# Reading a minibinder interface on a GntR-family regulator

The binder covers a largely helical surface of its target, a GntR-family transcriptional regulator from Pseudomonadota. Methionine, phenylalanine and leucine provide a hydrophobic patch there, bordered by arginines and acidic side chains, and the binder lays two helices across it.

Target sequence: MTTDKRLYNQIARRIIALIDDGKFPPGSRLPGERDLAVQLGVSRVTVREAQIALQAQGRIEVRTGSGAKVLPAAPSNDALPTIEAFELTQARTLIESEAAALAATMINDDELAQLDLLVSKMSDDSENDEALHQDADREFHLTIARASKNAAIIDMIERLWRFRTEIDEIRNAYDSICGISPEMRLSEHRDIALALRARDPDQARAAMRRHFACIVEAMLSTAEQRAIEEARRRTSEARERYLGNGESAPQNA

Starting binder: SSDAEDALADAEFDEGLAKLMKLIDYYVDNYKNLSKEEKAAIQEKMKGYLKMFEAYLERKRAKQ

This is the structural model for those sequences.
Amino acid sequence: MTTDKRLYNQIARRIIALIDDGKFPPGSRLPGERDLAVQLGVSRVTVREAQIALQAQGRIEVRTGSGAKVLPAAPSNDALPTIEAFELTQARTLIESEAAALAATMINDDELAQLDLLVSKMSDDSENDEALHQDADREFHLTIARASKNAAIIDMIERLWRFRTEIDEIRNAYDSICGISPEMRLSEHRDIALALRARDPDQARAAMRRHFACIVEAMLSTAEQRAIEEARRRTSEARERYLGNGESAPQNA
Amino acid sequence: SSDAEDALADAEFDEGLAKLMKLIDYYVDNYKNLSKEEKAAIQEKMKGYLKMFEAYLERKRAKQ
Repeated sequence: MTTDKRLYNQIARRIIALIDDGKFPPGSRLPGERDLAVQLGVSRVTVREAQIALQAQGRIEVRTGSGAKVLPAAPSNDALPTIEAFELTQARTLIESEAAALAATMINDDELAQLDLLVSKMSDDSENDEALHQDADREFHLTIARASKNAAIIDMIERLWRFRTEIDEIRNAYDSICGISPEMRLSEHRDIALALRARDPDQARAAMRRHFACIVEAMLSTAEQRAIEEARRRTSEARERYLGNGESAPQNA
Repeated sequence: SSDAEDALADAEFDEGLAKLMKLIDYYVDNYKNLSKEEKAAIQEKMKGYLKMFEAYLERKRAKQ
């Protein structure tokens, strides 16, 4: 019994390695105890003890009659996007709104037509085109930056896009709001293009600032929704664990 | 004298942009190896540059 603690801990670590390598993704089921015992070269008792340890760690959920369910890695206590995502968006607001104001006085008809084309690409919801929508968004902003005719501003905006795409936590924050409200996103970009077509620097600045304010609101709203869903999941699991013994859950009105 | 003051302020703004761009490149190239404290220090520098730029650009708008 005590001599088996090393063995089932070793087996628990091997199962974790298989989960972390993607062999058993979150939400999937592990092989049954018998099959795991064969695959790992140990007794079924050892596999059962390893699974109890993994359940105590929150890595799996053991179920009778079927293989244990792989749980998602516990998220950090941080339900909000990183501070970096908000601060990057603040930087983009400052620099890109001024780029829009400069562009309003200098943008030519070919650039305006390009913006209209890019907005139309953002509205085209073909099954193959999520990467195209992100490319159209990037090119929309870079077209405006180039129309500002200020090399330092152009270079800065290109580097802000590096920050947005190459820092994992920031990219994930922006991706988490992708597709949530396509009509609002289109309206925001359309308003910017209209301000540039009007050649009104104050209107262009304001439209770009509103666009980034909407991005911040979408990030906050998404983080709030995720926190609510996680709280509901934890409460439901606690209710099943402490009140439900299989079929005797409390009845509701 | 007014033209010289404007040119100096514009040059200082451009120099600040160049410094911020170098800071961004350093952060992006190294973020996986930076400690939490190093990341926070760089973020505070970036925030400092952004506040300075906001003030400069607001003054430019007020003058036209």

All structures and binding changes here are a model's predictions, with nothing measured. Each candidate is built on the working design, the best one so far, and compared with it. Positions up to 64 below belong to the binder, and higher numbers to the target.

## Around the target's F163, E84 and E87

The first candidate combines V28W and Q43F, and it underperforms in silico. V28 normally sits against target R162, F163 and E166, while Q43 hydrogen-bonds to E84. The model cannot place the mutant reliably, so crowding by tryptophan and loss of the polar bond are both only guesses.

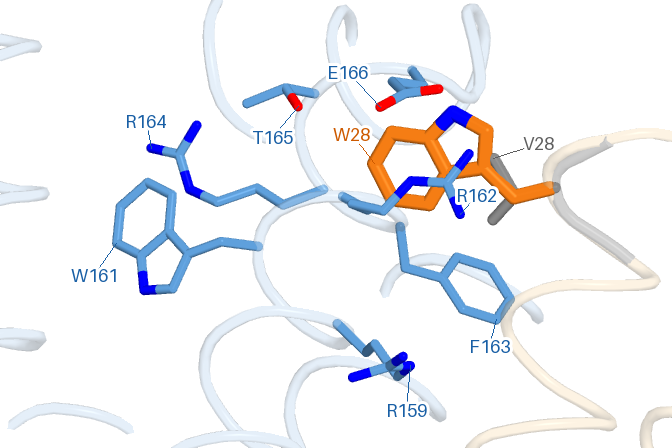
V28W laid onto the earlier pose, with the old side chain gray, the new one orange and target residues, including R162, F163 and E166, blue. Throughout, dashed lines are the polar contacts of just the one model drawn; some don't hold up in repeat predictions, and the text doesn't count them.

K47N is predicted to be tolerated, with no real change. Lysine's packing and salt bridge with target E87 give way to a hydrogen bond, which apparently serves about as well. The working design keeps K47.

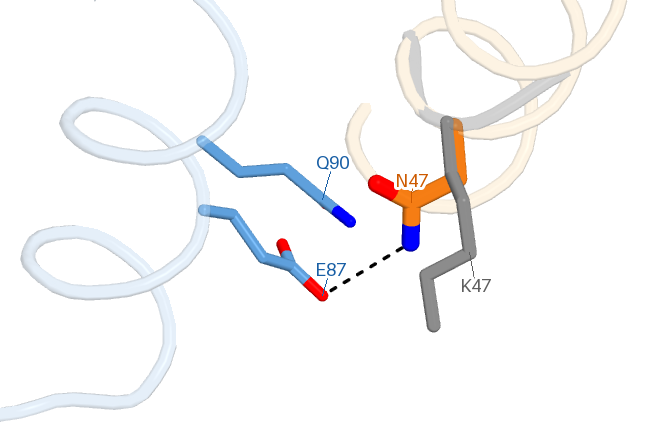
K47N beside target E87 and Q90.

## The N150 loop and the surface at L94

D14Y brings a predicted gain. The aspartate has no stable partner, whereas tyrosine hydrogen-bonds to target N150 and rests on A152. Its longer reach and hydroxyl-tipped ring probably extend the interface onto this loop. Elsewhere, binder Y31 picks up a contact with E169. Y14 is carried forward.

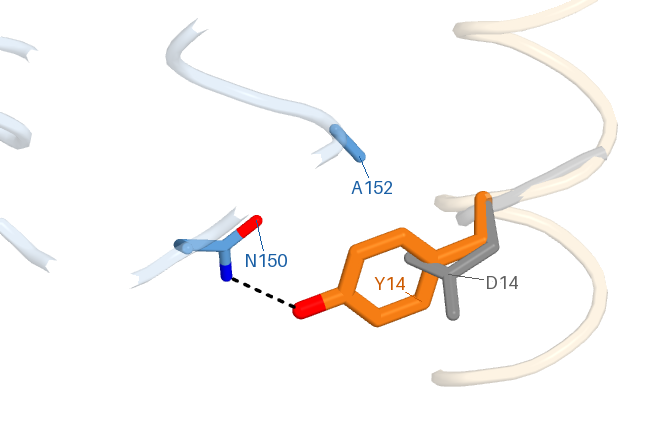
D14Y with target N150 and A152.

With L57F, the design is expected to be a much stronger binder. Both side chains touch target L94 and E98, so the partners stay the same. The broader ring plausibly covers L94 and the aliphatic part of E98 more fully. F57 joins the working design.

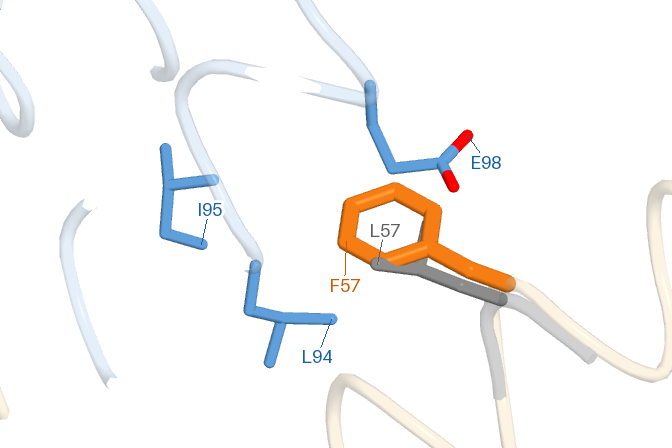
L57F next to target L94, I95 and E98.

E54M is predicted to weaken binding and is dropped. Methionine lies against target L94 just as glutamate does. On the other helix, binder D25 stops packing against R159, but the local contacts offer no explanation for the loss.

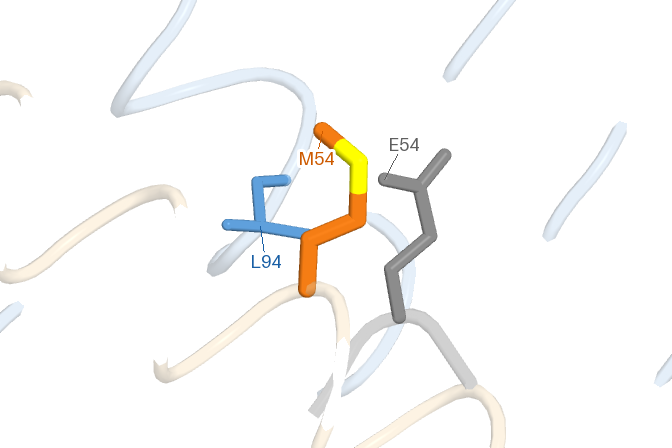
E54M alongside target L94.

## The M156 helix and the charged borders

D25Q produces a large predicted loss. The aspartate forms salt bridges with both R159 and R162 of the target, which a neutral amide cannot do. The mutant has no dependable bound structure, but the missing charge is the likely cause. D25 stays.

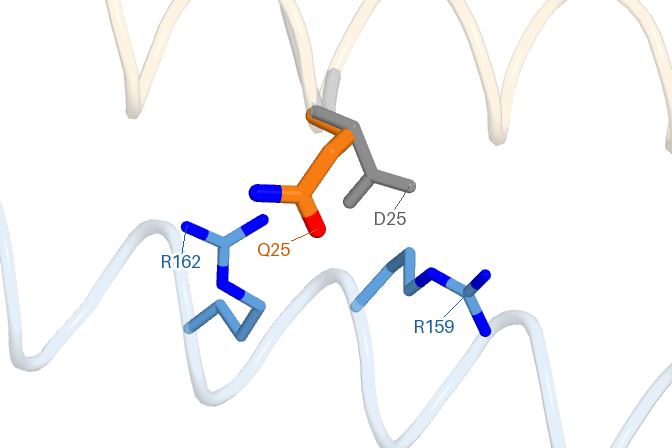
D25Q overlaid on the earlier pose, near target R159 and R162.

Together, M21E and E54L are predicted to be severely damaging, and neither is kept. M21 nestles among target D155, M156 and R159. Glutamate retains only the packing against R159 and puts a negative charge near D155, while position 54 still touches L94. M21E looks the more suspicious, though the two effects cannot be separated.

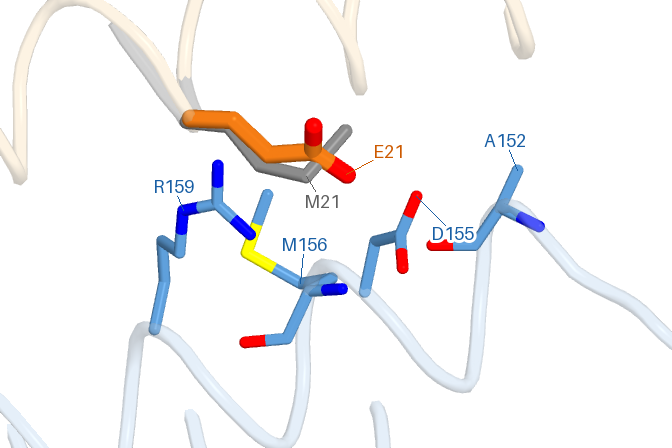
M21E among target A152, D155, M156 and R159.

The candidate carrying L20M and Q43R outperforms the working design in silico. Position 20 contacts target M156 before and after. At 43, a hydrogen bond to E84 becomes salt bridges to E84 and E87, a natural match of a long cation to an acidic patch. Either mutation could contribute, and both go forward.

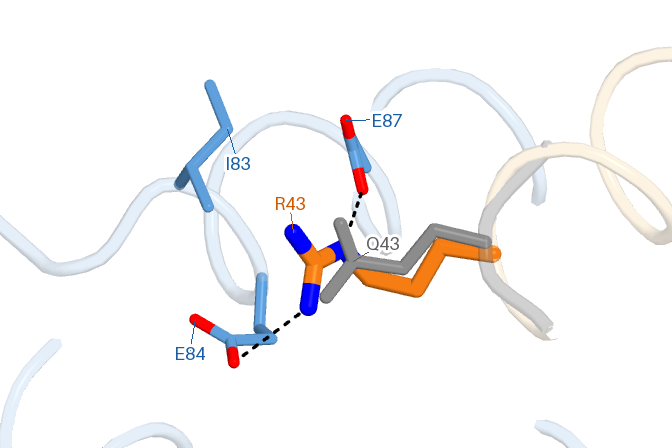
Q43R with target I83, E84 and E87, the old binder laid onto the new pose.

L17R is expected to make a far weaker binder. Arginine keeps leucine's contacts with target A152 and M156 and even adds a salt bridge to D155. However, binder Y14 loses its hydrogen bond to N150, and M20 leaves M156 as F13 and F53 come into contact with it. This suggests that accommodating the long, charged side chain disturbs its neighbors at a cost the bridge cannot repay. L17 remains.

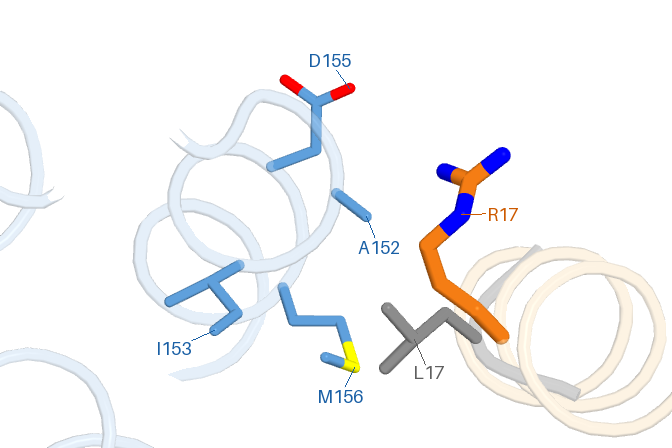
L17R facing target A152, I153, D155 and M156.

Pairing V28I with K51E leaves predicted binding about level. Isoleucine meets the same target residues as valine, R162, F163 and E166, and position 51 makes no lasting contact with either charge. Neither mutation is adopted.

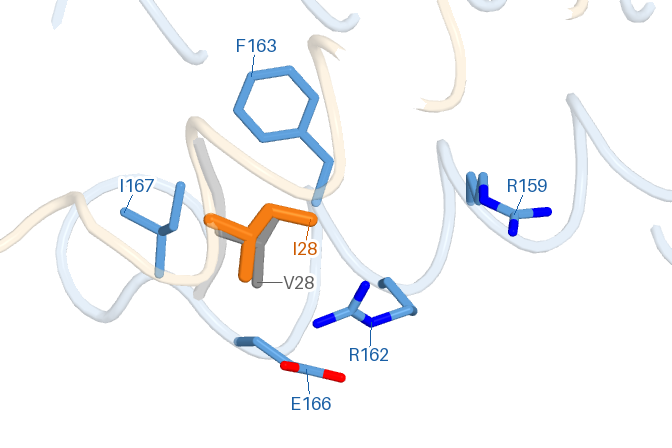
V28I with target residues including R162, F163 and E166.

## Along the binder's second helix

K47R is neutral in silico, so lysine stays. Arginine preserves the salt bridge to target E87 without the packing. Taken with K47N, this suggests that several polar partners for E87 will do.

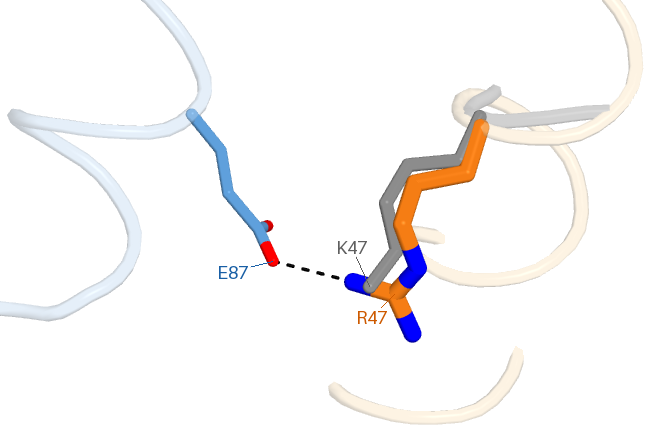
K47R opposite target E87.

E54F gives neither a predicted gain nor a loss, and is not retained. The ring contacts target L94, as glutamate does, and finds no additional partner. The predicted benefit of phenylalanine at 57 does not carry over to a site one helical turn away.

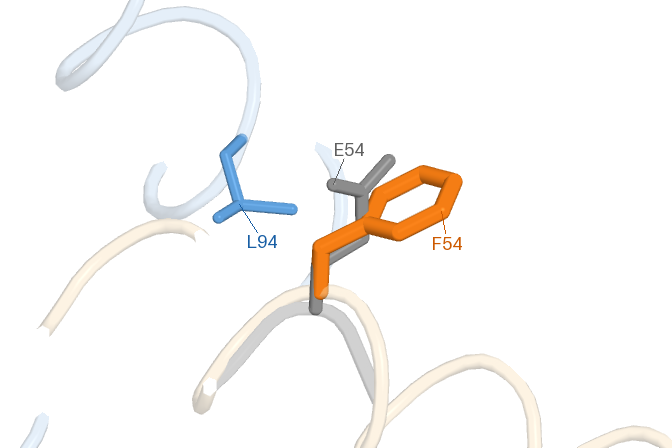
E54F beside target L94.

E54Q is likewise predicted to be tolerated. The contact with target L94 survives removal of the charge, which implies that this charge matters little, in contrast to that of D25. The working design keeps E54.

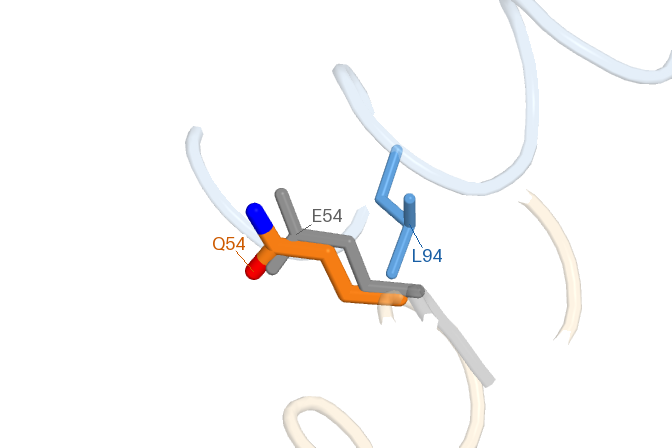
E54Q near target L94.

## Interface edges and the L94–I95 patch

Y31N with F53Y is predicted to weaken binding sharply. In the working design, Y31 lies on target I167 and E169, and F53 only grazes L94, I95 and M156. No trustworthy pose emerges for the mutant. Losing the ring at 31 could be responsible, as could putting a hydroxyl in the nonpolar surroundings of 53.

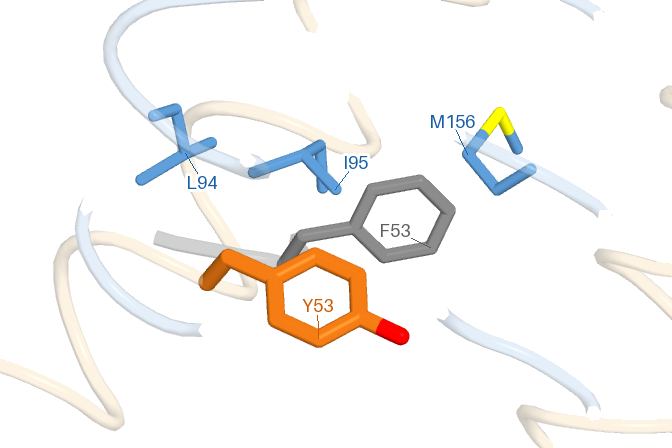
F53Y superimposed on the earlier pose, with target L94, I95 and M156.

E12L plus E44Q makes essentially no difference to predicted binding. Neither position engages the target consistently, before or after, which fits the flat result. The working design is unchanged.

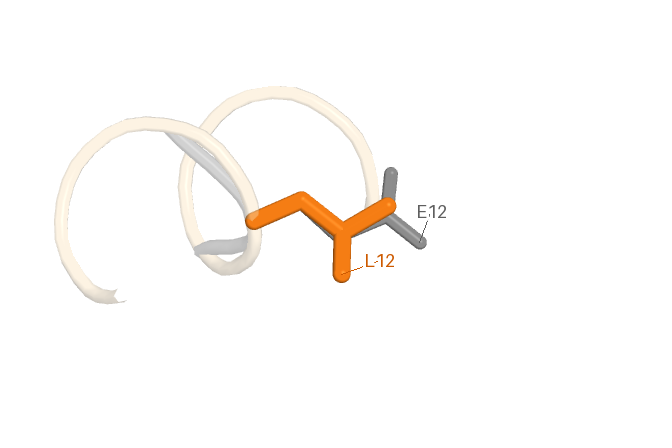
E12L, with no target residue close enough to draw.

Combining Y31L and F53Y leads to a large predicted loss, and the model again fails to settle on a complex. A hydrophobic substitute for the tyrosine that covers target I167 and E169 thus offers no rescue. Both candidates with F53Y also remove Y31, so neither position can be blamed alone, and both stay as they are.

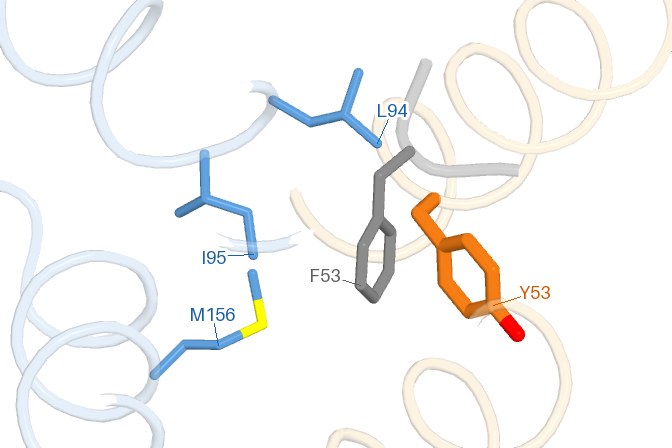
F53Y in the vicinity of target L94, I95 and M156.

The L50V and F57V candidate underperforms in silico and is set aside. Both positions lose target L94, leaving V50 on A91 and V57 on E98. Binder F53 gains packing against L94, I95 and E98, apparently too little to compensate. The valines are probably too short for this patch, though their separate costs are unknown.

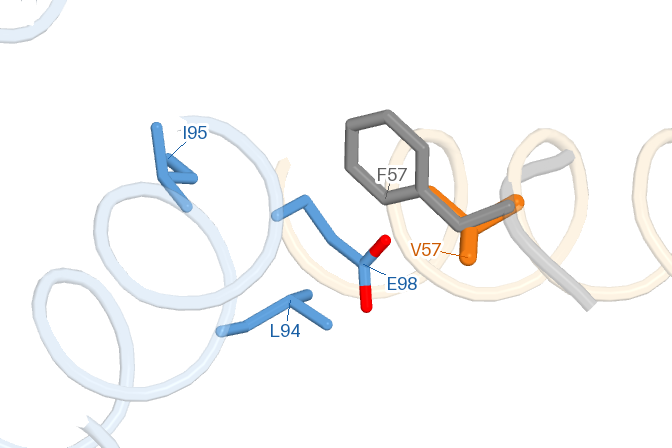
F57V with target L94, I95 and E98.

E54W is expected to bind about as well as the working design and is not taken up. Even tryptophan touches only target L94, so extra bulk here seems to buy nothing.

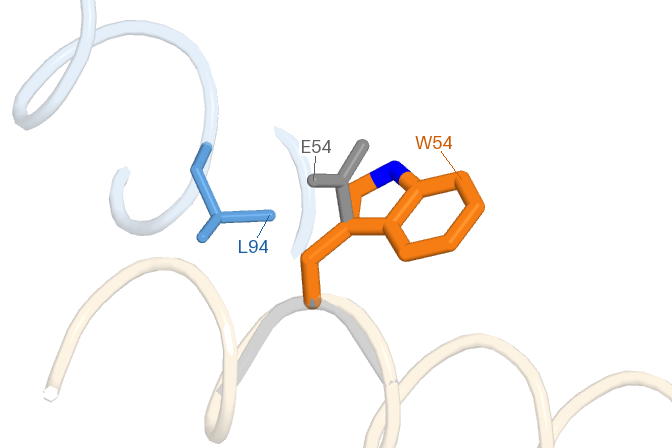
E54W by target L94, the old binder laid onto the new pose.

## The whole interface

The best design overall carries D14Y, L20M, Q43R and L57F. It is predicted to bind far more strongly than the start, with a confidently modelled interface.

Final binder: SSDAEDALADAEFYEGLAKMMKLIDYYVDNYKNLSKEEKAAIREKMKGYLKMFEAYFERKRAKQ

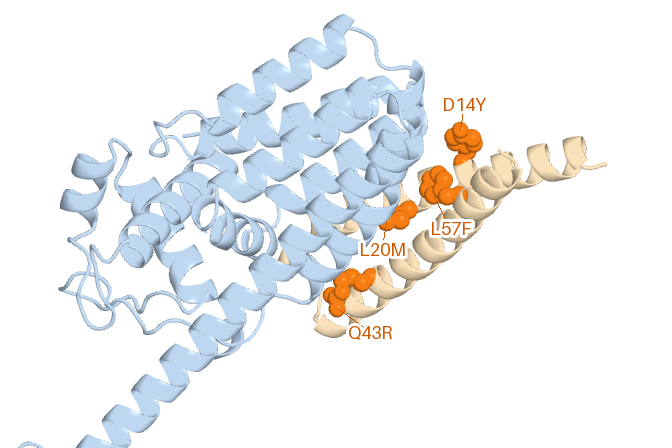
The final complex, with the target pale blue, the binder pale orange and side chains that differ from the start as orange spheres.

The predictions favor a hydrophobic center. Binder L17, M20 and M21 surround target M156, while I24, Y27, V28 and M46 cover F163. L50 and F57 reach L94, with the ring at 57 giving the largest predicted gain. At the edges, the favored design has tyrosine at 14 for N150 and A152, and at 31 for I167 and E169.

Around that center, they favor complementary charge: acidic D25 and D29 toward the target's arginines, and basic R43 and R61 toward its glutamates. Support is clearest for D25, since D29 and R61 are untested and R43 arrives together with M20. Position 47 accepts lysine, arginine or asparagine, and 54 accepts glutamate, glutamine, phenylalanine or tryptophan, although methionine fares worse.

The predictions argue against neutralizing D25 or placing arginine at 17. On the less direct evidence of paired mutations, they also discourage glutamate at 21, large aromatics at both 28 and 43, valines at both 50 and 57, and replacing Y31 while adding a hydroxyl to F53.